Biochemist: The starting design is a nanobody against an RNA polymerase sigma-70 region 4 domain-containing protein from Bacillales.

Target: MNLWIGDYLKLRNDIYYLEFKLTDPELPKKEIVDVRKKLDERLYREGQFKVILKSFDDLENQILIMRYAEGLTLNKVAENLGYTVQYIYNKHAKILETISTFERLHTELKQFEKNFPLQRKK

Starting nanobody: DVQLVESGGGLVQPGGSLRLSCAASGRTIKYLPMGWFRQAPGKEREFVVAINGRGTTKDAVSLEGRFTISRDNAKNTVYLQINSLRPEDTAVYYCASDKVISSTLGSGPEDYDYWGQGTLVTVSS

Backbone model:
Amino acid sequence: MNLWIGDYLKLRNDIYYLEFKLTDPELPKKEIVDVRKKLDERLYREGQFKVILKSFDDLENQILIMRYAEGLTLNKVAENLGYTVQYIYNKHAKILETISTFERLHTELKQFEKNFPLQRKK
Amino acid sequence: DVQLVESGGGLVQPGGSLRLSCAASGRTIKYLPMGWFRQAPGKEREFVVAINGRGTTKDAVSLEGRFTISRDNAKNTVYLQINSLRPEDTAVYYCASDKVISSTLGSGPEDYDYWGQGTLVTVSS
Repeated sequence: MNLWIGDYLKLRNDIYYLEFKLTDPELPKKEIVDVRKKLDERLYREGQFKVILKSFDDLENQILIMRYAEGLTLNKVAENLGYTVQYIYNKHAKILETISTFERLHTELKQFEKNFPLQRKK
Repeated sequence: DVQLVESGGGLVQPGGSLRLSCAASGRTIKYLPMGWFRQAPGKEREFVVAINGRGTTKDAVSLEGRFTISRDNAKNTVYLQINSLRPEDTAVYYCASDKVISSTLGSGPEDYDYWGQGTLVTVSS
């Protein structure tokens, strides 16, 4: 699973599209079921990523919003928030490293669960 | 250091309308889920309505659509329009914000990270 912040924004756009499809009164009943299933899967994954993002502090969340939702360069982020450019670059790099670590751990835990199903324990 | 300040509460007559404001400072809210909750005396905080950054809304079904949320991103403010006021709408109304961008709109207090101090709405009986 890829938890990179760019993928999170793409996931949100997918959700918007699927929700929009469900507003179509001409959508066949079978297709409504398929779209609903895809939407539920995306909402679940958004929820997972949101848990990771909520672990960041207010400054870290502001950096992410300004950089990825507003499209500001890190130089502009530093200027707007009143920090040195180097401090914001370092903070941003640490945010990305943290997300990468969560992604790797998530993958490893899913593999562990496949190898040790809970129902097999005596 | 996000602050939410509600205003616009007061005494109103049944059947009337009221518009509450929630001014945010310390962070832009235009991408964030925002919600309104209320708490009547002796009761738990109750979900009223929420809006996400794209303008999608969710409201409590029991409130029969009498409550409408909107946002003005230029003023960093969200609003609650309350129509056809009833005595049971008497409560302190709270503005709430998620700290992350999300498509999902939660209806529980645990889904929101920042809270205002509240504004009292009293509907005369």

Numbering runs sequentially along each chain. How does the nanobody sit?

Structural biologist: All structures and outcomes here are computed, and none is measured experimentally. The site is mostly helical. CDR3 makes most of the contacts, with Ile101 against the target's Arg12 and Ile65, and its aspartates pairing with the target's Lys50 and Lys54. CDR1 lies near the target's Gln62 and Ile65, and CDR2 near its Asn13 and Tyr16.

Biochemist: In CDR1, Leu32 only grazes the target's Ile65. What does Leu32Tyr do?

Structural biologist: Computed binding goes down, and no reliable pose emerges. The ring may be too bulky here. The starting design remains the baseline.

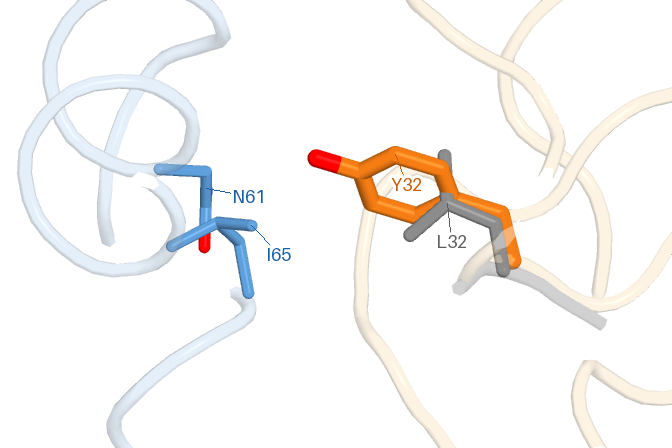
Leu32Tyr near the target's Asn61 and Ile65, with the old side chain gray, the new one orange and target residues blue. Throughout, dashed lines are the polar contacts of just the one model drawn; the text follows the consensus of the predictions, so the two can differ.

Biochemist: Arg27, also in CDR1, rests against the target's Gln62. What about Arg27Phe?

Structural biologist: It is superior by the score and becomes the baseline. Phe27 hardly meets Gln62, but the neighboring Gly26 gains a backbone hydrogen bond to it, while the binder's Thr104 loses a bond to the target's Glu46. The benefit may come from how the loop settles.

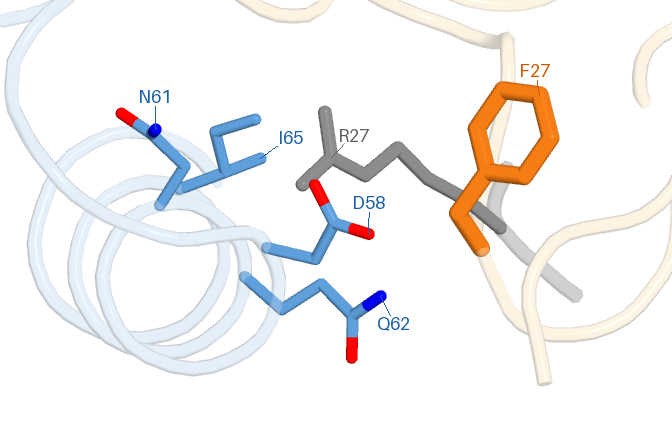
Arg27Phe with the target's Asp58, Asn61, Gln62 and Ile65.

Biochemist: In CDR3, Lys99 hydrogen-bonds to the target backbone at Lys54 and Phe56, and Tyr114 to the target's Asp58. And Lys99Ser + Tyr114Phe?

Structural biologist: Computed binding drops sharply, with no dependable pose, so the baseline stays. Serine probably cannot reach that backbone, and phenylalanine lacks the hydroxyl. Either loss could be responsible.

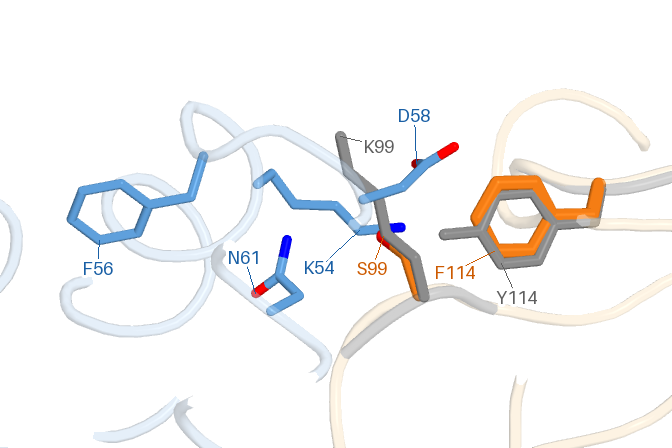
Lys99Ser + Tyr114Phe laid onto the baseline pose, with the target's Lys54, Phe56 and Asp58.

Biochemist: Leu32Ile + Ser102Thr changes the leucine near the target's Ile65 and a CDR3 serine bonded to the target's Lys50. How does it fare?

Structural biologist: It is far inferior by the score and is dropped. Ile32 sits more closely against Ile65, and Thr102 bonds to the target's Glu46 instead of Lys50. That switch, or the added branching, might be costly, but the contacts give no clear explanation.

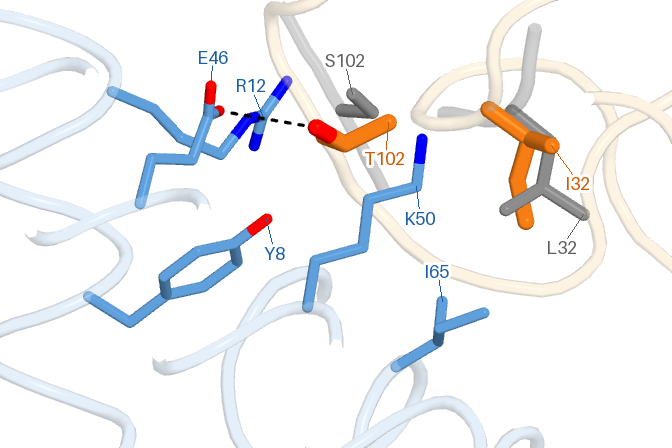
Leu32Ile + Ser102Thr with the target's Glu46, Lys50 and Ile65.

Biochemist: Phe27 just brushes the target's Gln62. Does Phe27Tyr change anything?

Structural biologist: Computed binding is essentially unchanged, so Phe27 stays. Tyr27 lies closer against Gln62, and the binder's Leu32 against the target's Ile65, yet the hydroxyl seems to add nothing useful.

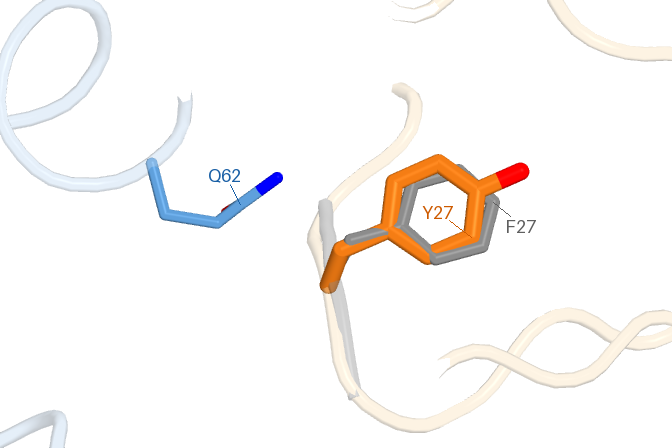
Phe27Tyr beside the target's Gln62.

Biochemist: Arg54 in CDR2 bonds to the target's Asn13 and leans on Tyr16, near the like-charged Arg12. Ser103 in CDR3 touches the target's Ile15 and bonds to Glu46. What comes of Arg54Lys + Ser103Gln?

Structural biologist: Computed binding goes up, and both mutations enter the baseline. The binder's Lys54 keeps the Asn13 bond and nestles against Arg12, Asn13 and Tyr16. Gln103 retains the backbone bond to Glu46, spreads over Arg12, Ile15 and Tyr16, and reaches a hydrogen bond with the target's Glu19. The binder's Thr104 also regains its bonding to Glu46. Fuller coverage of this helix plausibly helps, though neither mutation can be credited alone.

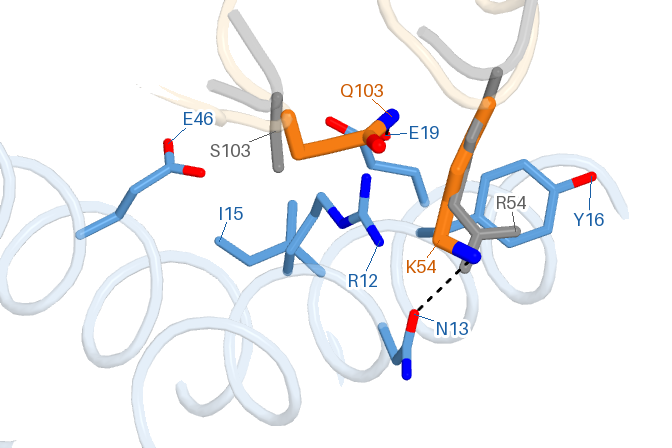
Arg54Lys + Ser103Gln with the target's Arg12, Asn13, Tyr16 and Glu19.

Biochemist: Tyr31 in CDR1 covers the target's Ile65, Ala69 and Glu70, while Thr104 in CDR3 bonds to Glu46. What happens with Tyr31Arg + Thr104Leu?

Structural biologist: The candidate is much inferior by the score, lacks a credible pose and is set aside. Arginine may suit that partly nonpolar patch poorly, and leucine has no hydroxyl for Glu46.

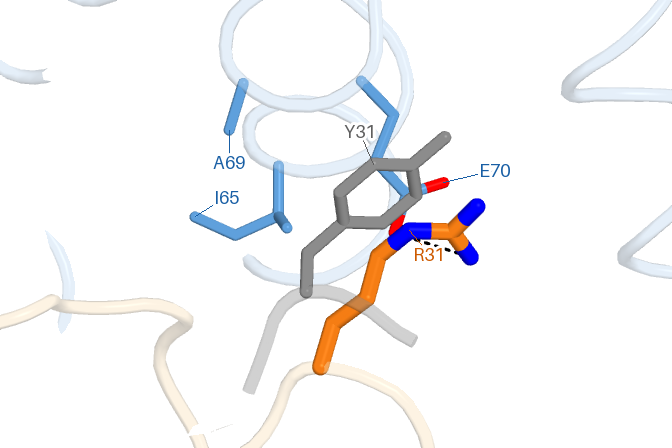
Tyr31Arg with the target's Ile65, Ala69 and Glu70.

Biochemist: The binder's Lys54 bonds to the target's Asn13 but is still near the positive Arg12. What does Lys54Ile do?

Structural biologist: Computed binding falls steeply, so lysine stays. Ile54 contacts only Tyr16. The binder's Gln103 also loses the target's Glu19, and Ile101 loses the target's Leu9. Reach and hydrogen bonding appear to matter more than relief from charge repulsion.

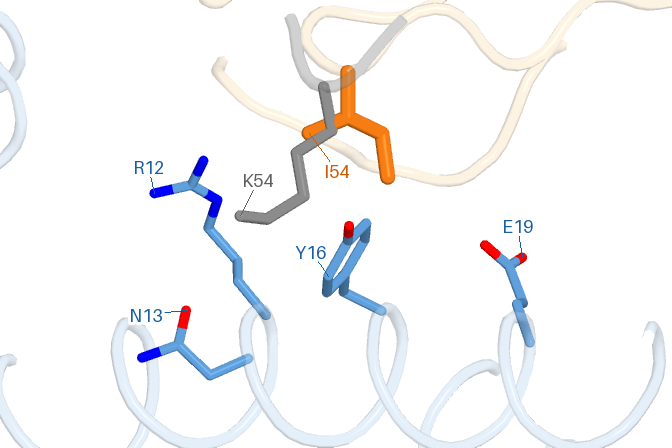
Lys54Ile with the target's Arg12, Asn13, Tyr16 and Glu19.

Biochemist: Gly26 bonds through its backbone to the target's Gln62, and Thr104 through backbone and side chain to Glu46. How about Gly26Gln + Thr104Ile?

Structural biologist: By the score it is far inferior, leaving the baseline intact. Gln26 keeps the backbone bond. Ile104 lies against the target's Leu43 and Glu46 without hydrogen bonding, and the binder's Gln103 slips off Tyr16. Losing threonine's bonds is a plausible cause, though replacing the flexible glycine could contribute.

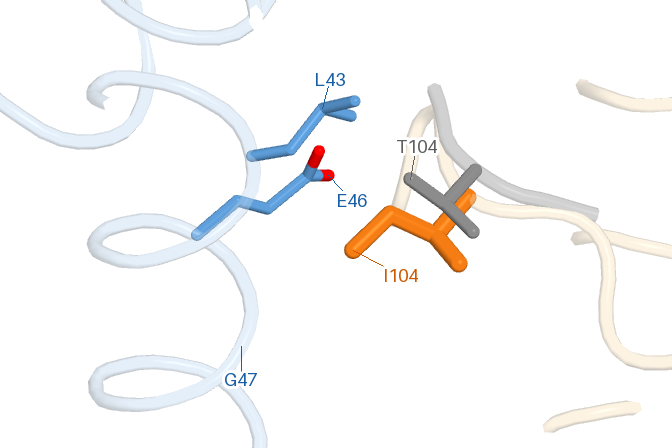
Thr104Ile with the target's Leu43 and Glu46.

Biochemist: Tyr31Arg + Lys54Arg replaces the ring on the target's Ile65, Ala69 and Glu70, and the lysine bonded to Asn13. What is the result?

Structural biologist: Computed binding goes down a long way, no trustworthy pose appears, and neither mutation is kept. Earlier baselines tolerated Arg54, and both candidates with Arg31 lack a reliable pose. That points toward Tyr31Arg without isolating it.

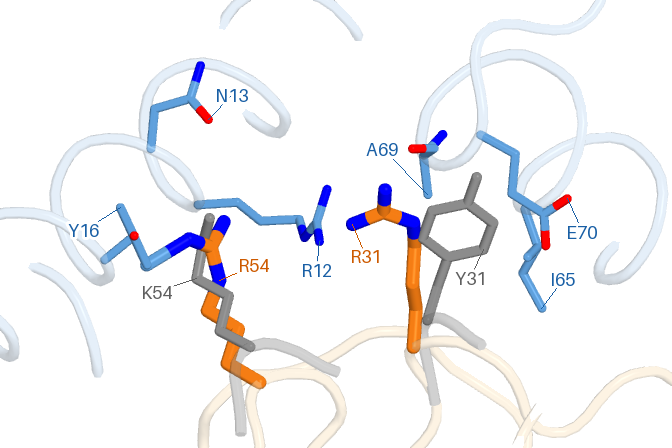
Tyr31Arg + Lys54Arg with the target's Arg12, Asn13, Tyr16, Ile65, Ala69 and Glu70.

Biochemist: And Lys54Gly + Thr104Gln, changing the binder residues that bond to the target's Asn13 and Glu46?

Structural biologist: It ends up well below the baseline by the score and is discarded. Gly54 scarcely reaches Tyr16. Gln104 bonds to the target's Leu43 backbone and keeps its own backbone bond to Glu46, but the side-chain bond to Glu46 is gone. The binder's Ser102 also loses its bond to Lys50. The new contacts apparently cannot compensate.

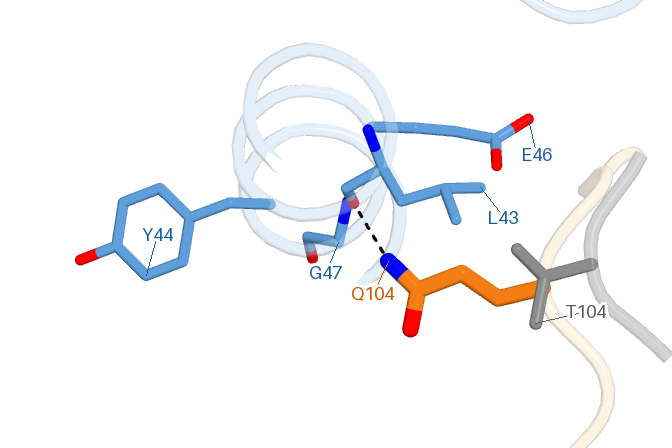
Thr104Gln with the target's Leu43, Tyr44 and Glu46.

Biochemist: In CDR3, Asp98 forms salt bridges with the target's Lys50 and Lys54, and Asp111 makes a backbone bond to that same Lys54. What about Asp98Leu + Asp111Gln?

Structural biologist: There is a large fall in computed binding, and the pose becomes uncertain, so both aspartates stay. Removing negative charge opposite these lysines is the likely reason, although the individual effects cannot be separated.

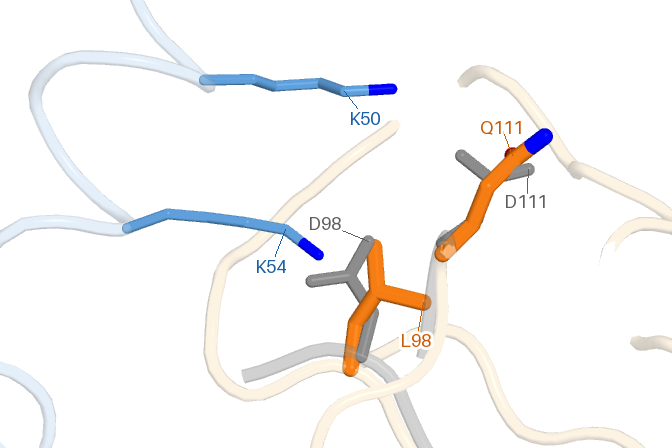
Asp98Leu + Asp111Gln with the target's Lys50 and Lys54.

Biochemist: Back at the binder's Lys54, which lies along the target's Arg12, Asn13 and Tyr16, what does Lys54Trp give?

Structural biologist: A much inferior score, so the baseline holds. Trp54 contacts only Arg12. The binder's Ile101 pulls away from Leu9 and Arg12, and Gly26 loses its bond to Gln62. Like isoleucine and glycine, the ring misses Asn13, and its bulk may shift the whole nanobody.

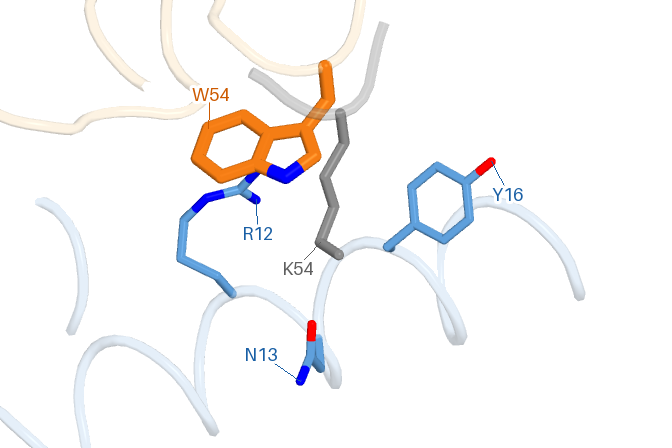
Lys54Trp with the target's Arg12, Asn13 and Tyr16.

Biochemist: Phe27 skims the target's Gln62, and Ser102 touches Glu46 and bonds to Lys50. How does Phe27Lys + Ser102Ala compare?

Structural biologist: Computed binding goes down, and the pair is not retained. Lys27 only brushes the target's Asn61, Gln62 and Ile65, and Gly26 loses its backbone bond. Ala102 still touches Lys50 but has no hydroxyl to bond with. Either missing bond could matter.

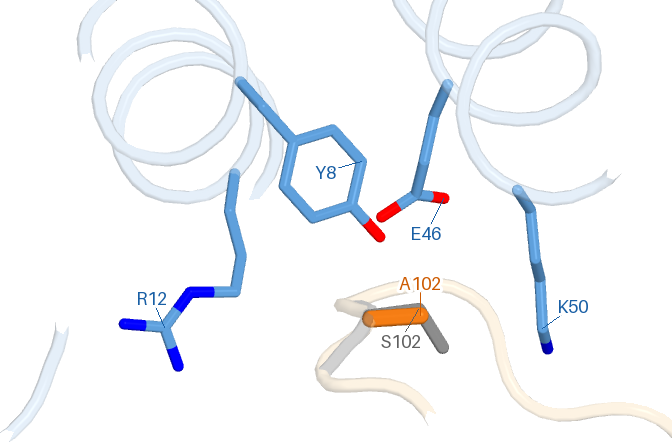
Ser102Ala with the target's Glu46 and Lys50.

Biochemist: Asp113 in CDR3 makes a salt bridge with the target's Lys54. What does Asp113Glu do?

Structural biologist: Computed binding plunges, with no convincing pose, so aspartate stays. The charge is the same, which suggests that the extra methylene misplaces the carboxylate or disturbs the loop.

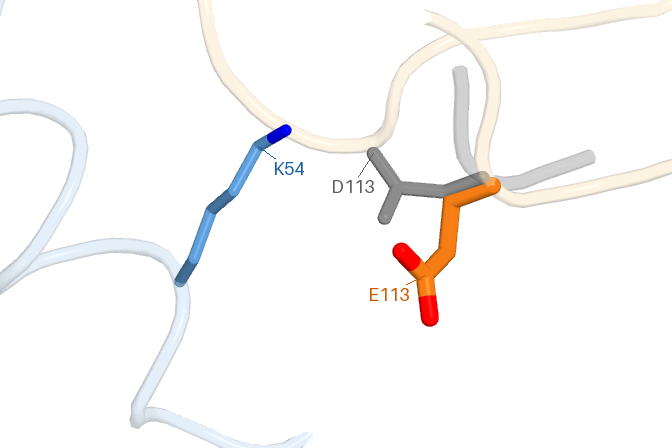
Asp113Glu beside the target's Lys54.

Biochemist: Which design is best overall?

Structural biologist: The one carrying Arg27Phe + Arg54Lys + Ser103Gln. It is far superior to the start by the score, and its interface is predicted with confidence.

Final nanobody: DVQLVESGGGLVQPGGSLRLSCAASGFTIKYLPMGWFRQAPGKEREFVVAINGKGTTKDAVSLEGRFTISRDNAKNTVYLQINSLRPEDTAVYYCASDKVISQTLGSGPEDYDYWGQGTLVTVSS

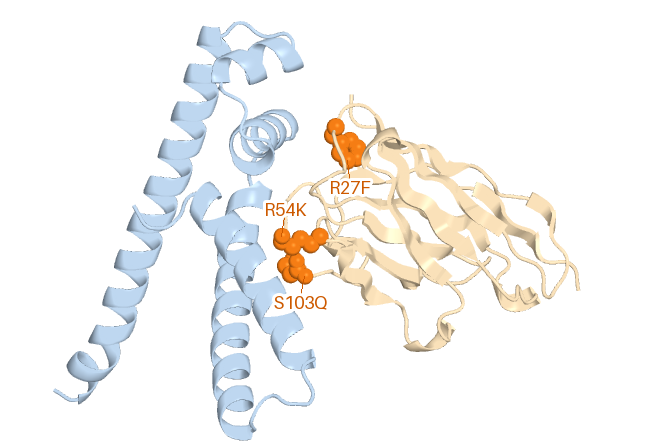
The final complex, with the target pale blue, the binder pale orange and side chains that differ from the start as orange spheres.

Biochemist: So what does this target want from a binder?

Structural biologist: The predictions favor a CDR3 with Asp98 and Asp113 facing the target's Lys50 and Lys54, small hydroxyl side chains at 102 and 104 for Lys50 and Glu46, and Gln103 reaching Glu19. Lys99 and Tyr114 supply further hydrogen bonds. Much of that evidence comes from paired mutations. Val100 and Ile101 provide nonpolar contact, though neither is varied here.

Outside CDR3, the predictions favor an aromatic residue at 27, Tyr31 and Leu32 over the target's Ile65, and a long, flexible hydrogen-bond donor such as lysine at binder position 54. They disfavor hydrophobic replacements at 54, tyrosine at 32, a longer acid at 113, and combinations that trade hydrogen bonds or salt bridges for nonpolar contact.